# Fitting antibody loops to the helices of a PIN domain

The site on this target, a PIN domain-containing protein from Bacteroidota, posed a problem of mixed chemistry. Its helices displayed greasy leucines, isoleucines and aromatic rings right beside charged side chains. Covering hydrophobic surface is generally favorable, but burying a charge without a partner is costly.

Target sequence: MGFKNIFLDTNILVDIVANRLPFSKNVILIFDYCERHKIKMYSSSHSIATMHYIAKRVVDEKELRSIIEDLLDTISIIAVTESILKKSLKSSHKDFEDAIQIITAQSINTMDCIITRDLKDFKFSEISVFTPDEFLNIITK

Starting antibody Fv: VH: QVQLQESGPGLVKPSQTLSLTCSFSGFSRESIDLTFGWIRQPSGKGLEWLAHILSERFIFYNPSLKSRLTISKDTSKNQVSLKITSVTAADTAVYFCAHIDFLPLSFVYWGQGTLVTVSS VL: DIQMTQSTSSLSASVGDRVTITCRASQSISNYLNWYQQKPGKAVKLLIYYASNLQSGVPSRFSGSGSGTDYTLTISSLQQEDFATYFCQQGYDYPLTFGQGTKLEIK

Here is the predicted structure of the unmutated complex.
């Protein structure tokens, strides 16, 4: 089966931006694969802000904003709206932040999967959830 | 079968730009990992990693040489190129092209190497 | 930068011997350690990747072990074609770095 639309969780963006080996290696391969095969990559406006907050501790602000600018040219950002927040509050998902990410991904009805390092945070997602390793294994078949 | 072959100028004068090309074959366009790079070895000395490239977005340079290096890849020609500017005698070495498995960062397949001498 | 040290630059052995070559990293590299064989006039050959995985086509007499900072390459029964220079290399962090090599010579 071909993937057309994927959602990148915050920790995936941090791995790309902060270039943190060994965590970034799988993520870099996924990013390159998706660009070459025209798989549309998404994330949320929440994830961008949170990634900046995390990454500013190890990346110079000028460099970080340049990297974020390039990232925004490459991936599509879904705005976290009042409607998404309200749906997230009423969801059965345990963690509110995770609920926001799942509901944001679901707002694109053709979303194929969520990529995250933290599978247990997404247990109750209706959309398939993969770690970077799991996703690479699927697409290399 | 995988093959890599380096092509270089043999002799380069100091202060000039050294240009190297690697022709590769035997790799599927569907491969998840088309990472290629360059390693050099001065006579009787150890190996020094110079750079590698997965794509134009993902290029990695040895920080000690970064200001002088440019790596590029042309998958339509099955070629990887390296330029080193402002060369000196210290750049005299055998230059190897290699395919890298990006996950372990291992150099899986190597070319035979090409000698480049920097001399007036 | 992660410095890779092969404490022995040259080692003499006879066909049939069991040979070990050691490599030490200046910090823990979490098994991101690869081993190579270099012979004059031949392409460099990957032997072992990720500390202990045998590369396809490499004879089973070659094995790798170690963890943390200390790694070894073992040749269980040395053959005539195994006389070469052996390098370790870390793939944990940039810049990628090699040990200086251990030349294995006929006794």
């Amino acid at each position: 089966m071909g993937f057309k639309n994927i959602f990148l969780d915050t920790n995936i963006l941090v791995d790309i931006v902060a270039n943190r080996l060994p965590f970034s290696k799988n993520v870099i391969l996924i990013f390159d694969y998706c660009e070459r095969h025209k798989i549309k990559m998404y994330s949320s406006s929440h994830s961008i802000a949170t990634m900046h907050y995390i990454a500013k501790r190890v990346v110079d602000e000028k460099e970080l904003r340049s990297i974020i600018e390039d990232l925004l040219d490459t991936i599509s950002i879904i705005a976290v709206t009042e409607s998404i927040l309200k749906k997230s509050l009423k969801s059965s998902h345990k963690d509110f932040e995770d609920a926001i990410q799942i509901i944001t991904a679901q707002s694109i009805n053709t979303m194929d999967c969520i990529i995250t390092r933290d599978l247990k945070d997404f247990k109750f997602s209706e959309i398939s959830v993969f770690t970077p390793d799991e996703f690479l294994n699927i697409i290399t078949k | 079968q995988v093959q890599l072959q380096e092509s270089g100028p043999g002799l380069v004068k100091p202060s000039q730009t050294l240009s190297l090309t690697c022709s590769f074959s035997g790799f599927s366009r569907e491969s998840i990992d088309l990472t290629f790079g360059w390693i050099r070895q001065p006579s009787g000395k150890g190996l020094e990693w110079l750079a590698h490239i997965l794509s134009e977005r993902f290029i990695f340079y040895n920080p000690s040489l970064k200001s002088r290096l440019t790596i590029s890849k042309d998958t339509s020609k099955n070629q990887v190129s390296l330029k080193i500017t402002s060369v000196t005698a210290a750049d005299t070495a055998v230059y190897f092209c290699a395919h890298i498995d990006f996950l372990p960062l291992s150099f899986v397949y190597w070319g035979q190497g090409t000698l480049v001498t920097v001399s007036s | 930068d992660i410095q890779m040290t092969q404490s022995t630059s040259s080692l003499s052995a006879s066909v049939g011997d069991r040979v070990t070559i050691t490599c030490r990293a200046s910090q823990s590299i979490s098994n991101y350690l690869n081993w190579y064989q270099q012979k004059p006039g031949k392409a460099v050959k990957l032997l072992i990747y990720y500390a202990s995985n045998l590369q396809s086509g490499v004879p089973s007499r070659f094995s790798g072990s170690g963890s943390g900072t200390d790694y070894t390459l073992t040749i269980s029964s040395l053959q005539q074609e195994d006389f070469a220079t052996y390098f370790c290399q870390q793939g944990y962090d940039y810049p990628l770095t090699f040990g200086q090599g251990t030349k294995l010579e006929i006794k």

The structures and binding outcomes here were all predicted by computer, not measured. In each round, a script applied several substitutions to the running best. Antibody residues are labelled heavy or light and numbered sequentially along each chain.

## Round 1: heavy R57H/L105Q, light Y32I/G91E

This variant scored far below the start and could not be placed confidently on the target. Heavy R57 had formed a salt bridge with target E35, which a shorter, mostly neutral histidine would struggle to keep. The other substitutions altered residues contacting target K25 and P22, so the cause remained open.

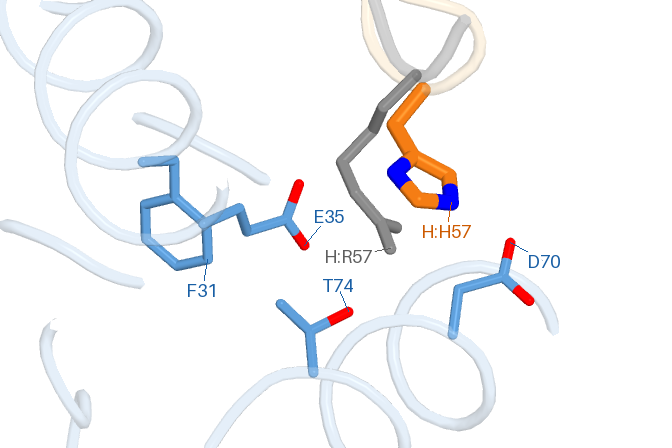
Heavy R57H near target E35 and T74, with the old side chain gray, the new one orange and target residues blue. These views use one predicted model apiece and draw its polar contacts as dashes; a bond that most other predictions lack is treated as absent in the text.

## Round 2: heavy F102W/L103E, light G91W

Predicted binding was weaker, and no reliable arrangement emerged. Both heavy residues had rested against target K25 and L29, while the light G91 backbone hydrogen-bonded to that lysine. Two tryptophans may have crowded this spot.

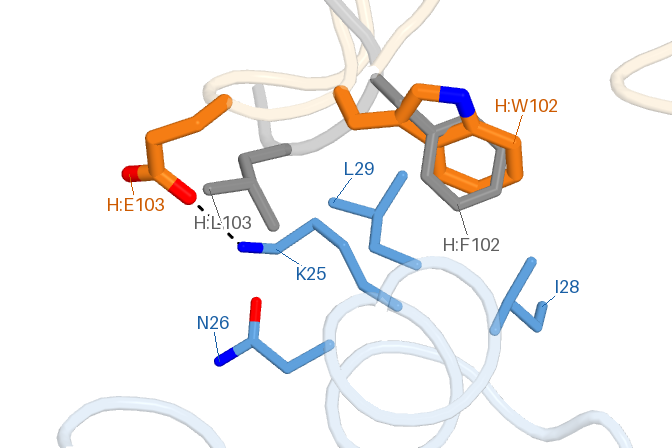
Heavy F102W/L103E beside target K25, N26, I28 and L29.

## Round 3: heavy R29S/E30D/I32L/F102H

These substitutions scored far below the start, leaving the binding geometry uncertain. Heavy I32 had nestled among target Y33, L136, I139 and T140, and heavy F102 had covered target I28 and L29. Disturbing both patches at once may have been costly.

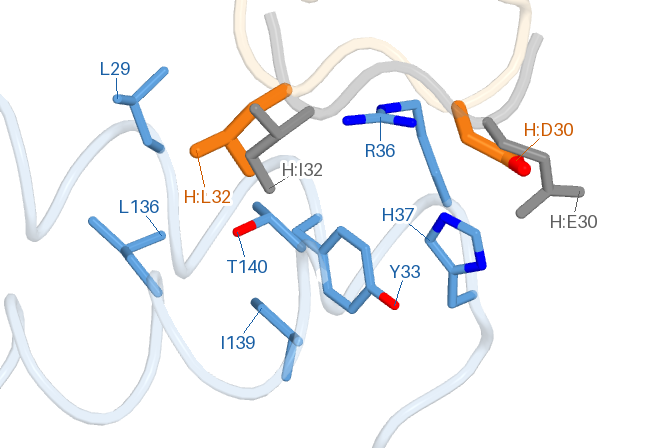
Heavy I32L/E30D near target Y33, R36, H37 and L136.

## Round 4: heavy I32W/F102W/L103A, light D93V

The design was predicted to bind far more weakly and had no dependable placement. Tryptophan may have been too large for the niche around heavy I32, while alanine removed most of the heavy L103 side chain that had met target K25, N26 and L29.

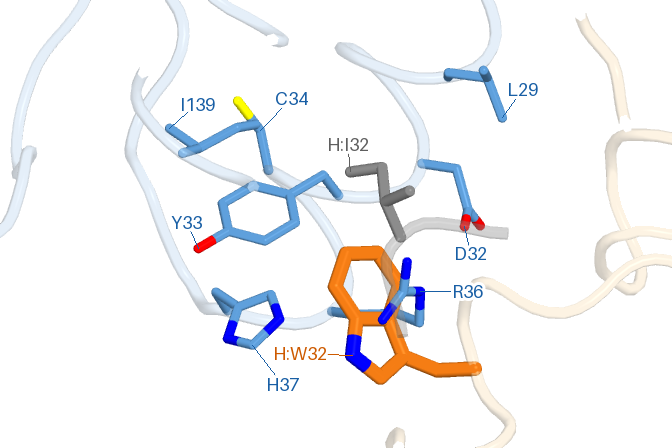
Heavy I32W laid onto the earlier pose, near target Y33, R36 and I139.

## Round 5: heavy E30D/L103R, light S30E

This combination scored above the start and became the running best. Heavy R103 kept the backbone hydrogen bond to target K25, added a hydrogen bond to N26 and reached L136, as suits a long side chain with a polar tip. Heavy D30 settled against target H37, which glutamate had only grazed, while light E30 made no lasting contact.

Nearby, the backbone bond to target R36 passed from heavy I32 to heavy R29, and heavy S55 lost its bond to target D32. No single substitution could take the credit.

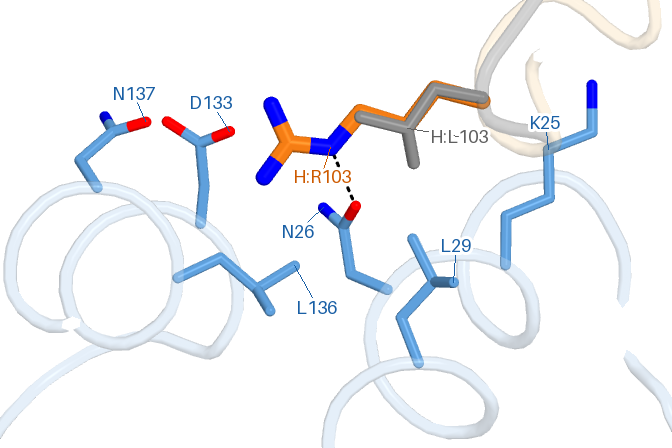
Heavy L103R among target K25, N26, L29 and L136.

## Round 6: heavy I32L/R103L/P104Y

Predicted binding was essentially unchanged, so the round 5 design stayed. Heavy L32 traded target I139 for L136 and gained a backbone bond to R36. Heavy L103 gave up the bond to target N26, and heavy Y104 found no steady partner. Gains and losses may have cancelled.

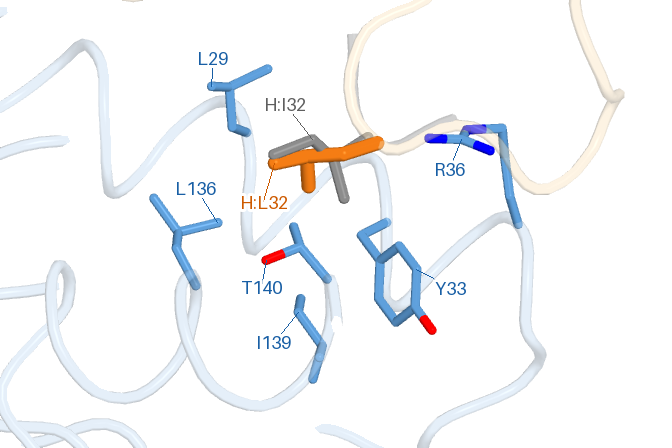
Heavy I32L beside target Y33, R36, L136 and T140.

## Round 7: heavy D33M/S55V/F58I/R103M

The result scored far below the running best, with no trustworthy structure for the complex. The heavy F58 ring had lain against target I28 and F31, and heavy D33 and R103 against target L29. Swapping polar groups for greasy ones while removing that ring apparently suited this surface poorly.

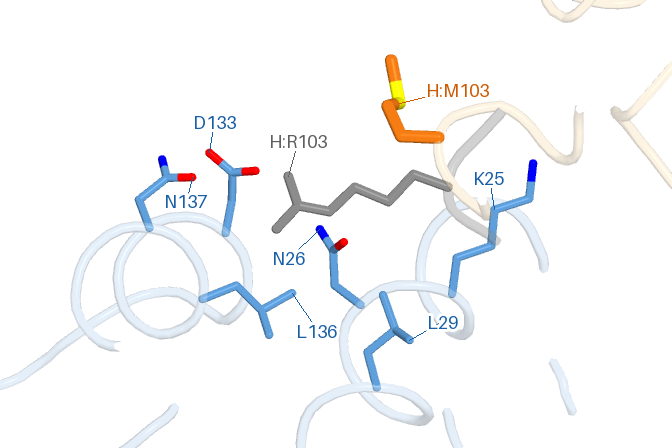
Heavy R103M laid onto the earlier pose, near target N26, L29 and L136.

## Round 8: heavy I32V/F60Y, light Y94L

Predicted binding was much weaker, and the new contacts could not be established. Valine shortened the heavy side chain touching target Y33, I139 and T140, while leucine replaced the light-chain ring on target L21. Reduced packing was a plausible cause.

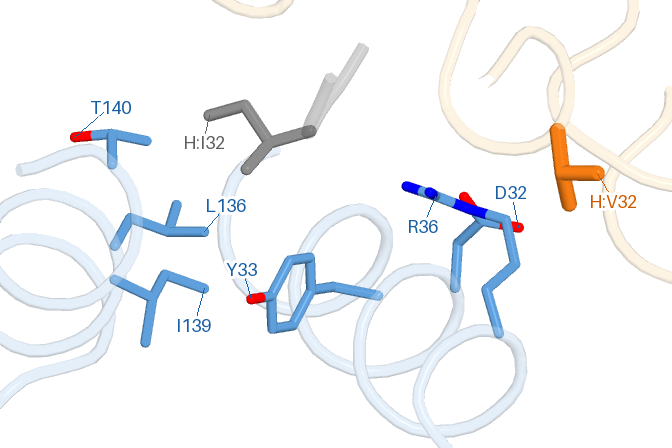
Heavy I32V laid onto the earlier pose, near target Y33, I139 and T140.

## Round 9: heavy R103L/P104Y, light N31G

This variant scored about level with the running best and was not kept. Heavy L103 again replaced the hydrogen bond to target N26 with packing, and neither other new residue engaged the target steadily. Arginine therefore seemed replaceable here.

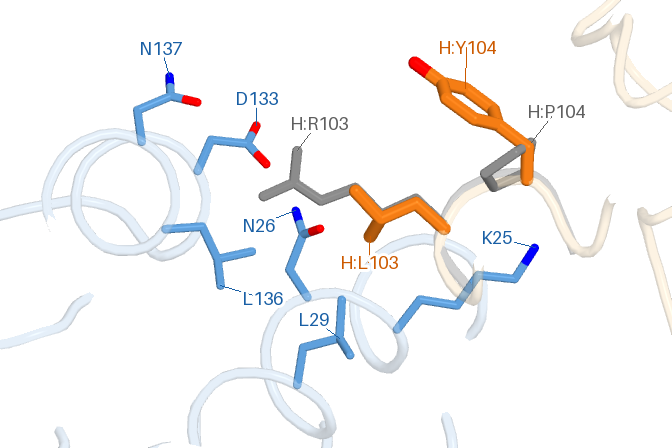
Heavy R103L/P104Y near target K25, N26 and L29.

## Round 10: heavy I32L/L105S, light Y92R

The design was predicted to bind more tightly and became the running best. Where heavy L105 had simply leaned on target K25, serine offered a hydrogen bond, plausibly a better match for lysine. Light R92 made fuller contact with target L21 than tyrosine had, although light Y94 lost its hold there. Heavy L32 repeated its contacts from round 6, where there had been no net gain, so its contribution was unclear.

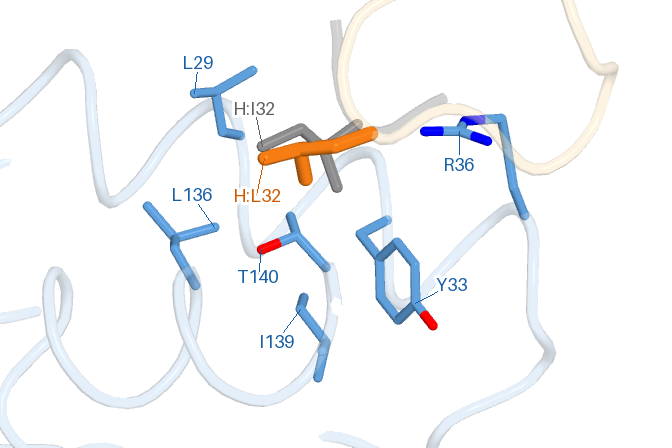
Heavy I32L among target Y33, R36, L136 and T140.

## Round 11: heavy L32D/F102A/S105E, light R92F

This set scored far below the running best and yielded no convincing placement. Aspartate put a charge where heavy L32 had met target Y33 and L136, probably an expensive burial. The ring over target I28 and L29 and the serine bonded to target K25 disappeared too.

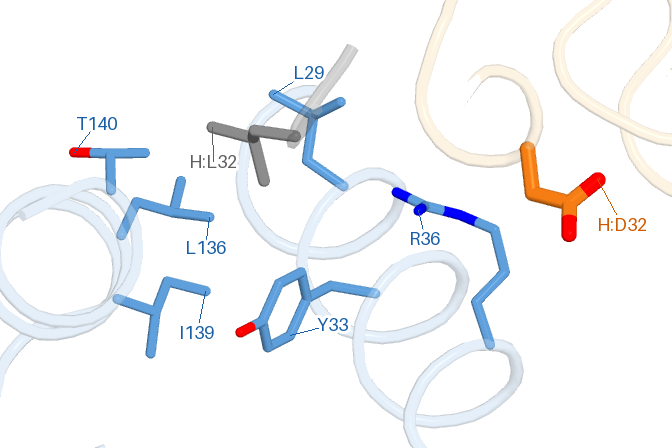
Heavy L32D laid onto the earlier pose, near target Y33, L136 and I139.

## Round 12: heavy R29S/R103T/P104N, light R92Y

Predicted binding held roughly steady, and the round 10 design remained. Heavy R103 had by now formed a salt bridge with target D133; threonine lost it but hydrogen-bonded to target N26. Heavy S29 lost the backbone bond to target R36, and light Y92 still met target L21. A restored bond between heavy S55 and target D32 may have helped compensate.

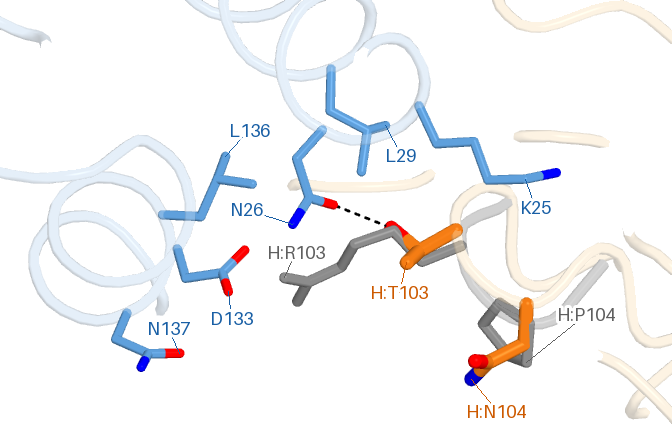
Heavy R103T/P104N near target K25, N26 and D133.

## Round 13: heavy S31T/F102Y, light Y32W

The variant scored below the running best. Heavy T31 retained the backbone bond to target R36, heavy Y102 still covered target K25, I28 and L29, and light W32 stayed on target P22. The contacts did not explain the decline.

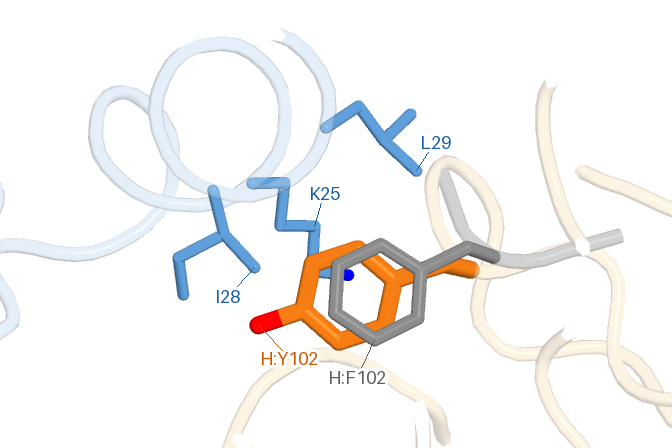
Heavy F102Y beside target K25, I28 and L29.

## Round 14: heavy R29W/F58W/F102W

With three tryptophans, the antibody was predicted to bind more weakly. Heavy W58 kept target I16 and I28 but lost F31 and D32. Heavy W102 preserved its partners, yet neighboring heavy R103 let go of target K25 and L29 while gaining N137. The larger rings may have displaced the loops.

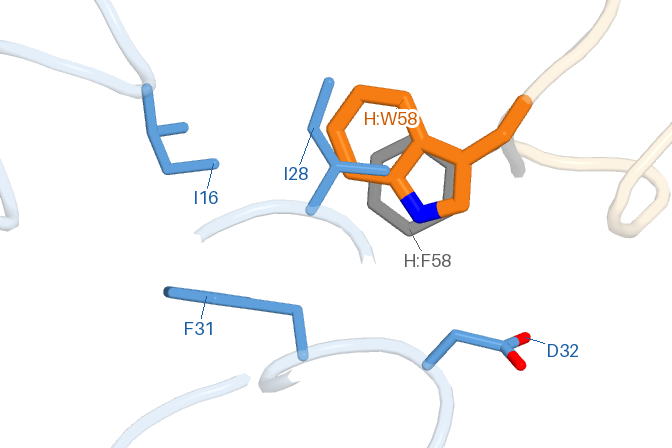
Heavy F58W beside target I16, I28, F31 and D32.

## Round 15: heavy R29S/S31D/F102Q/F107I

Predicted binding was stronger, making this the running best. Heavy S29 and D31 preserved backbone bonds to target R36, whose positive charge may have favored the nearby aspartate. Heavy Q102 only brushed the surface that phenylalanine had covered, and heavy I107 had no steady target contact. Heavy R103 gained a hydrogen bond to target N137 and lost its backbone bond to K25. These shifts did not clearly account for the gain.

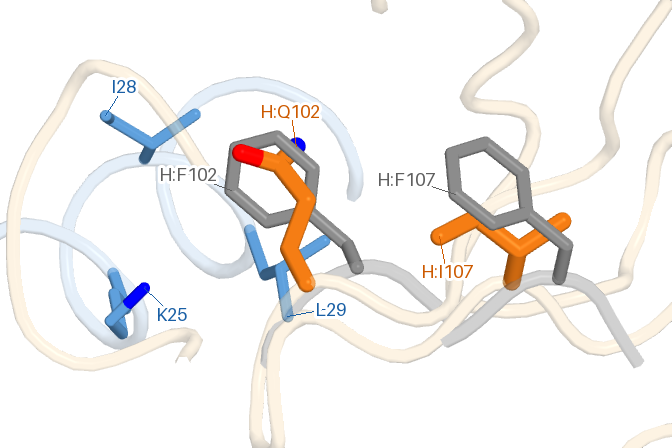
Heavy F102Q/F107I with target K25, I28 and L29.

## Round 16: heavy D33N/R103P/S105G

This design scored far below the running best. Heavy P103 touched target K25 but lacked arginine's links to N26, D133 and N137. Heavy G105 lost the hydrogen bond to target K25, heavy N33 only grazed target L29, and light Y32 left target P22 and K25. Since arginine had been replaceable earlier, the combined losses or an altered loop shape seemed the likelier cause.

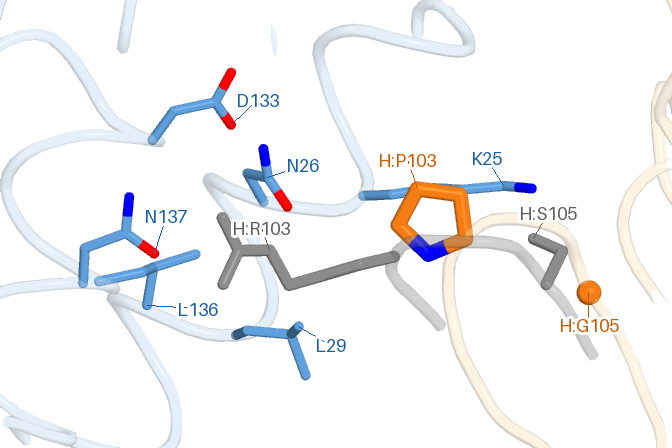
Heavy R103P/S105G near target K25, N26, D133 and N137.

## Round 17: heavy D33L/R57Q/R103S

Predicted binding was far weaker, with no reliable geometry. The substitutions removed both arginines that had paired with target E35 and D133, along with the aspartate beside target L29. Losing the salt bridges together may have been too much.

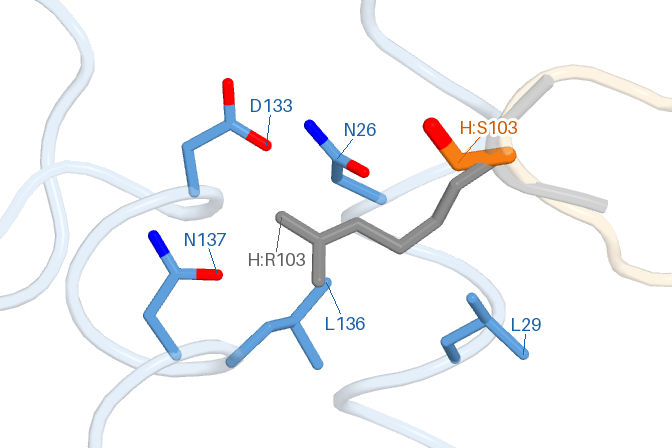
Heavy R103S laid onto the earlier pose, near target N26, D133 and N137.

## The final design

The round 15 design was best overall, carrying heavy R29S/E30D/S31D/I32L/F102Q/L103R/L105S/F107I and light S30E/Y92R. It scored far above the start, though its interface was predicted with only moderate confidence.

Final sequence: VH: QVQLQESGPGLVKPSQTLSLTCSFSGFSSDDLDLTFGWIRQPSGKGLEWLAHILSERFIFYNPSLKSRLTISKDTSKNQVSLKITSVTAADTAVYFCAHIDQRPSSIVYWGQGTLVTVSS VL: DIQMTQSTSSLSASVGDRVTITCRASQSIENYLNWYQQKPGKAVKLLIYYASNLQSGVPSRFSGSGSGTDYTLTISSLQQEDFATYFCQQGRDYPLTFGQGTKLEIK

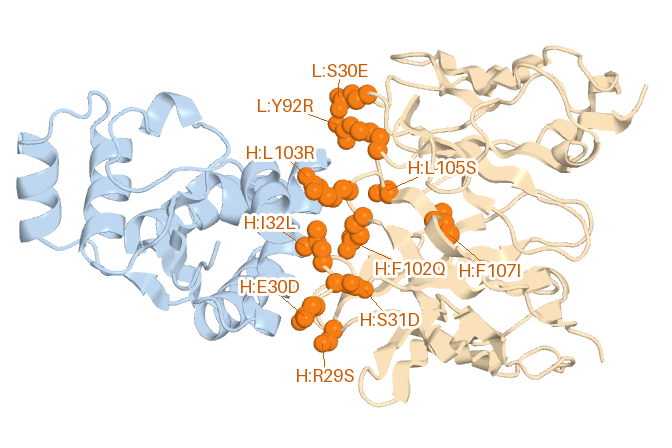
The final complex, with the target pale blue, the antibody pale orange and side chains that differ from the start as orange spheres.

## What this target wants

Because substitutions always came in groups, these preferences are inferences. The predictions favored a medium-sized hydrophobic residue, leucine or isoleucine, at heavy 32 against target Y33 and L136, with the surrounding backbone bonding to target R36. Every running best kept heavy R57 for target E35, heavy F58 for target I28 and F31, and light Y32 and G91 near target P22 and K25.

In the third heavy loop, the predictions favored a polar combination: glutamine at 102, arginine at 103 reaching target N26, D133 and N137, and serine at 105 bonding to target K25. Leucine and threonine were also tolerated at heavy 103.

The changes to avoid, on these predictions, were larger rings at heavy 102, a charged, bulky or smaller residue at heavy 32, large side chains at light 91, and replacement of heavy D33, R57 or F58.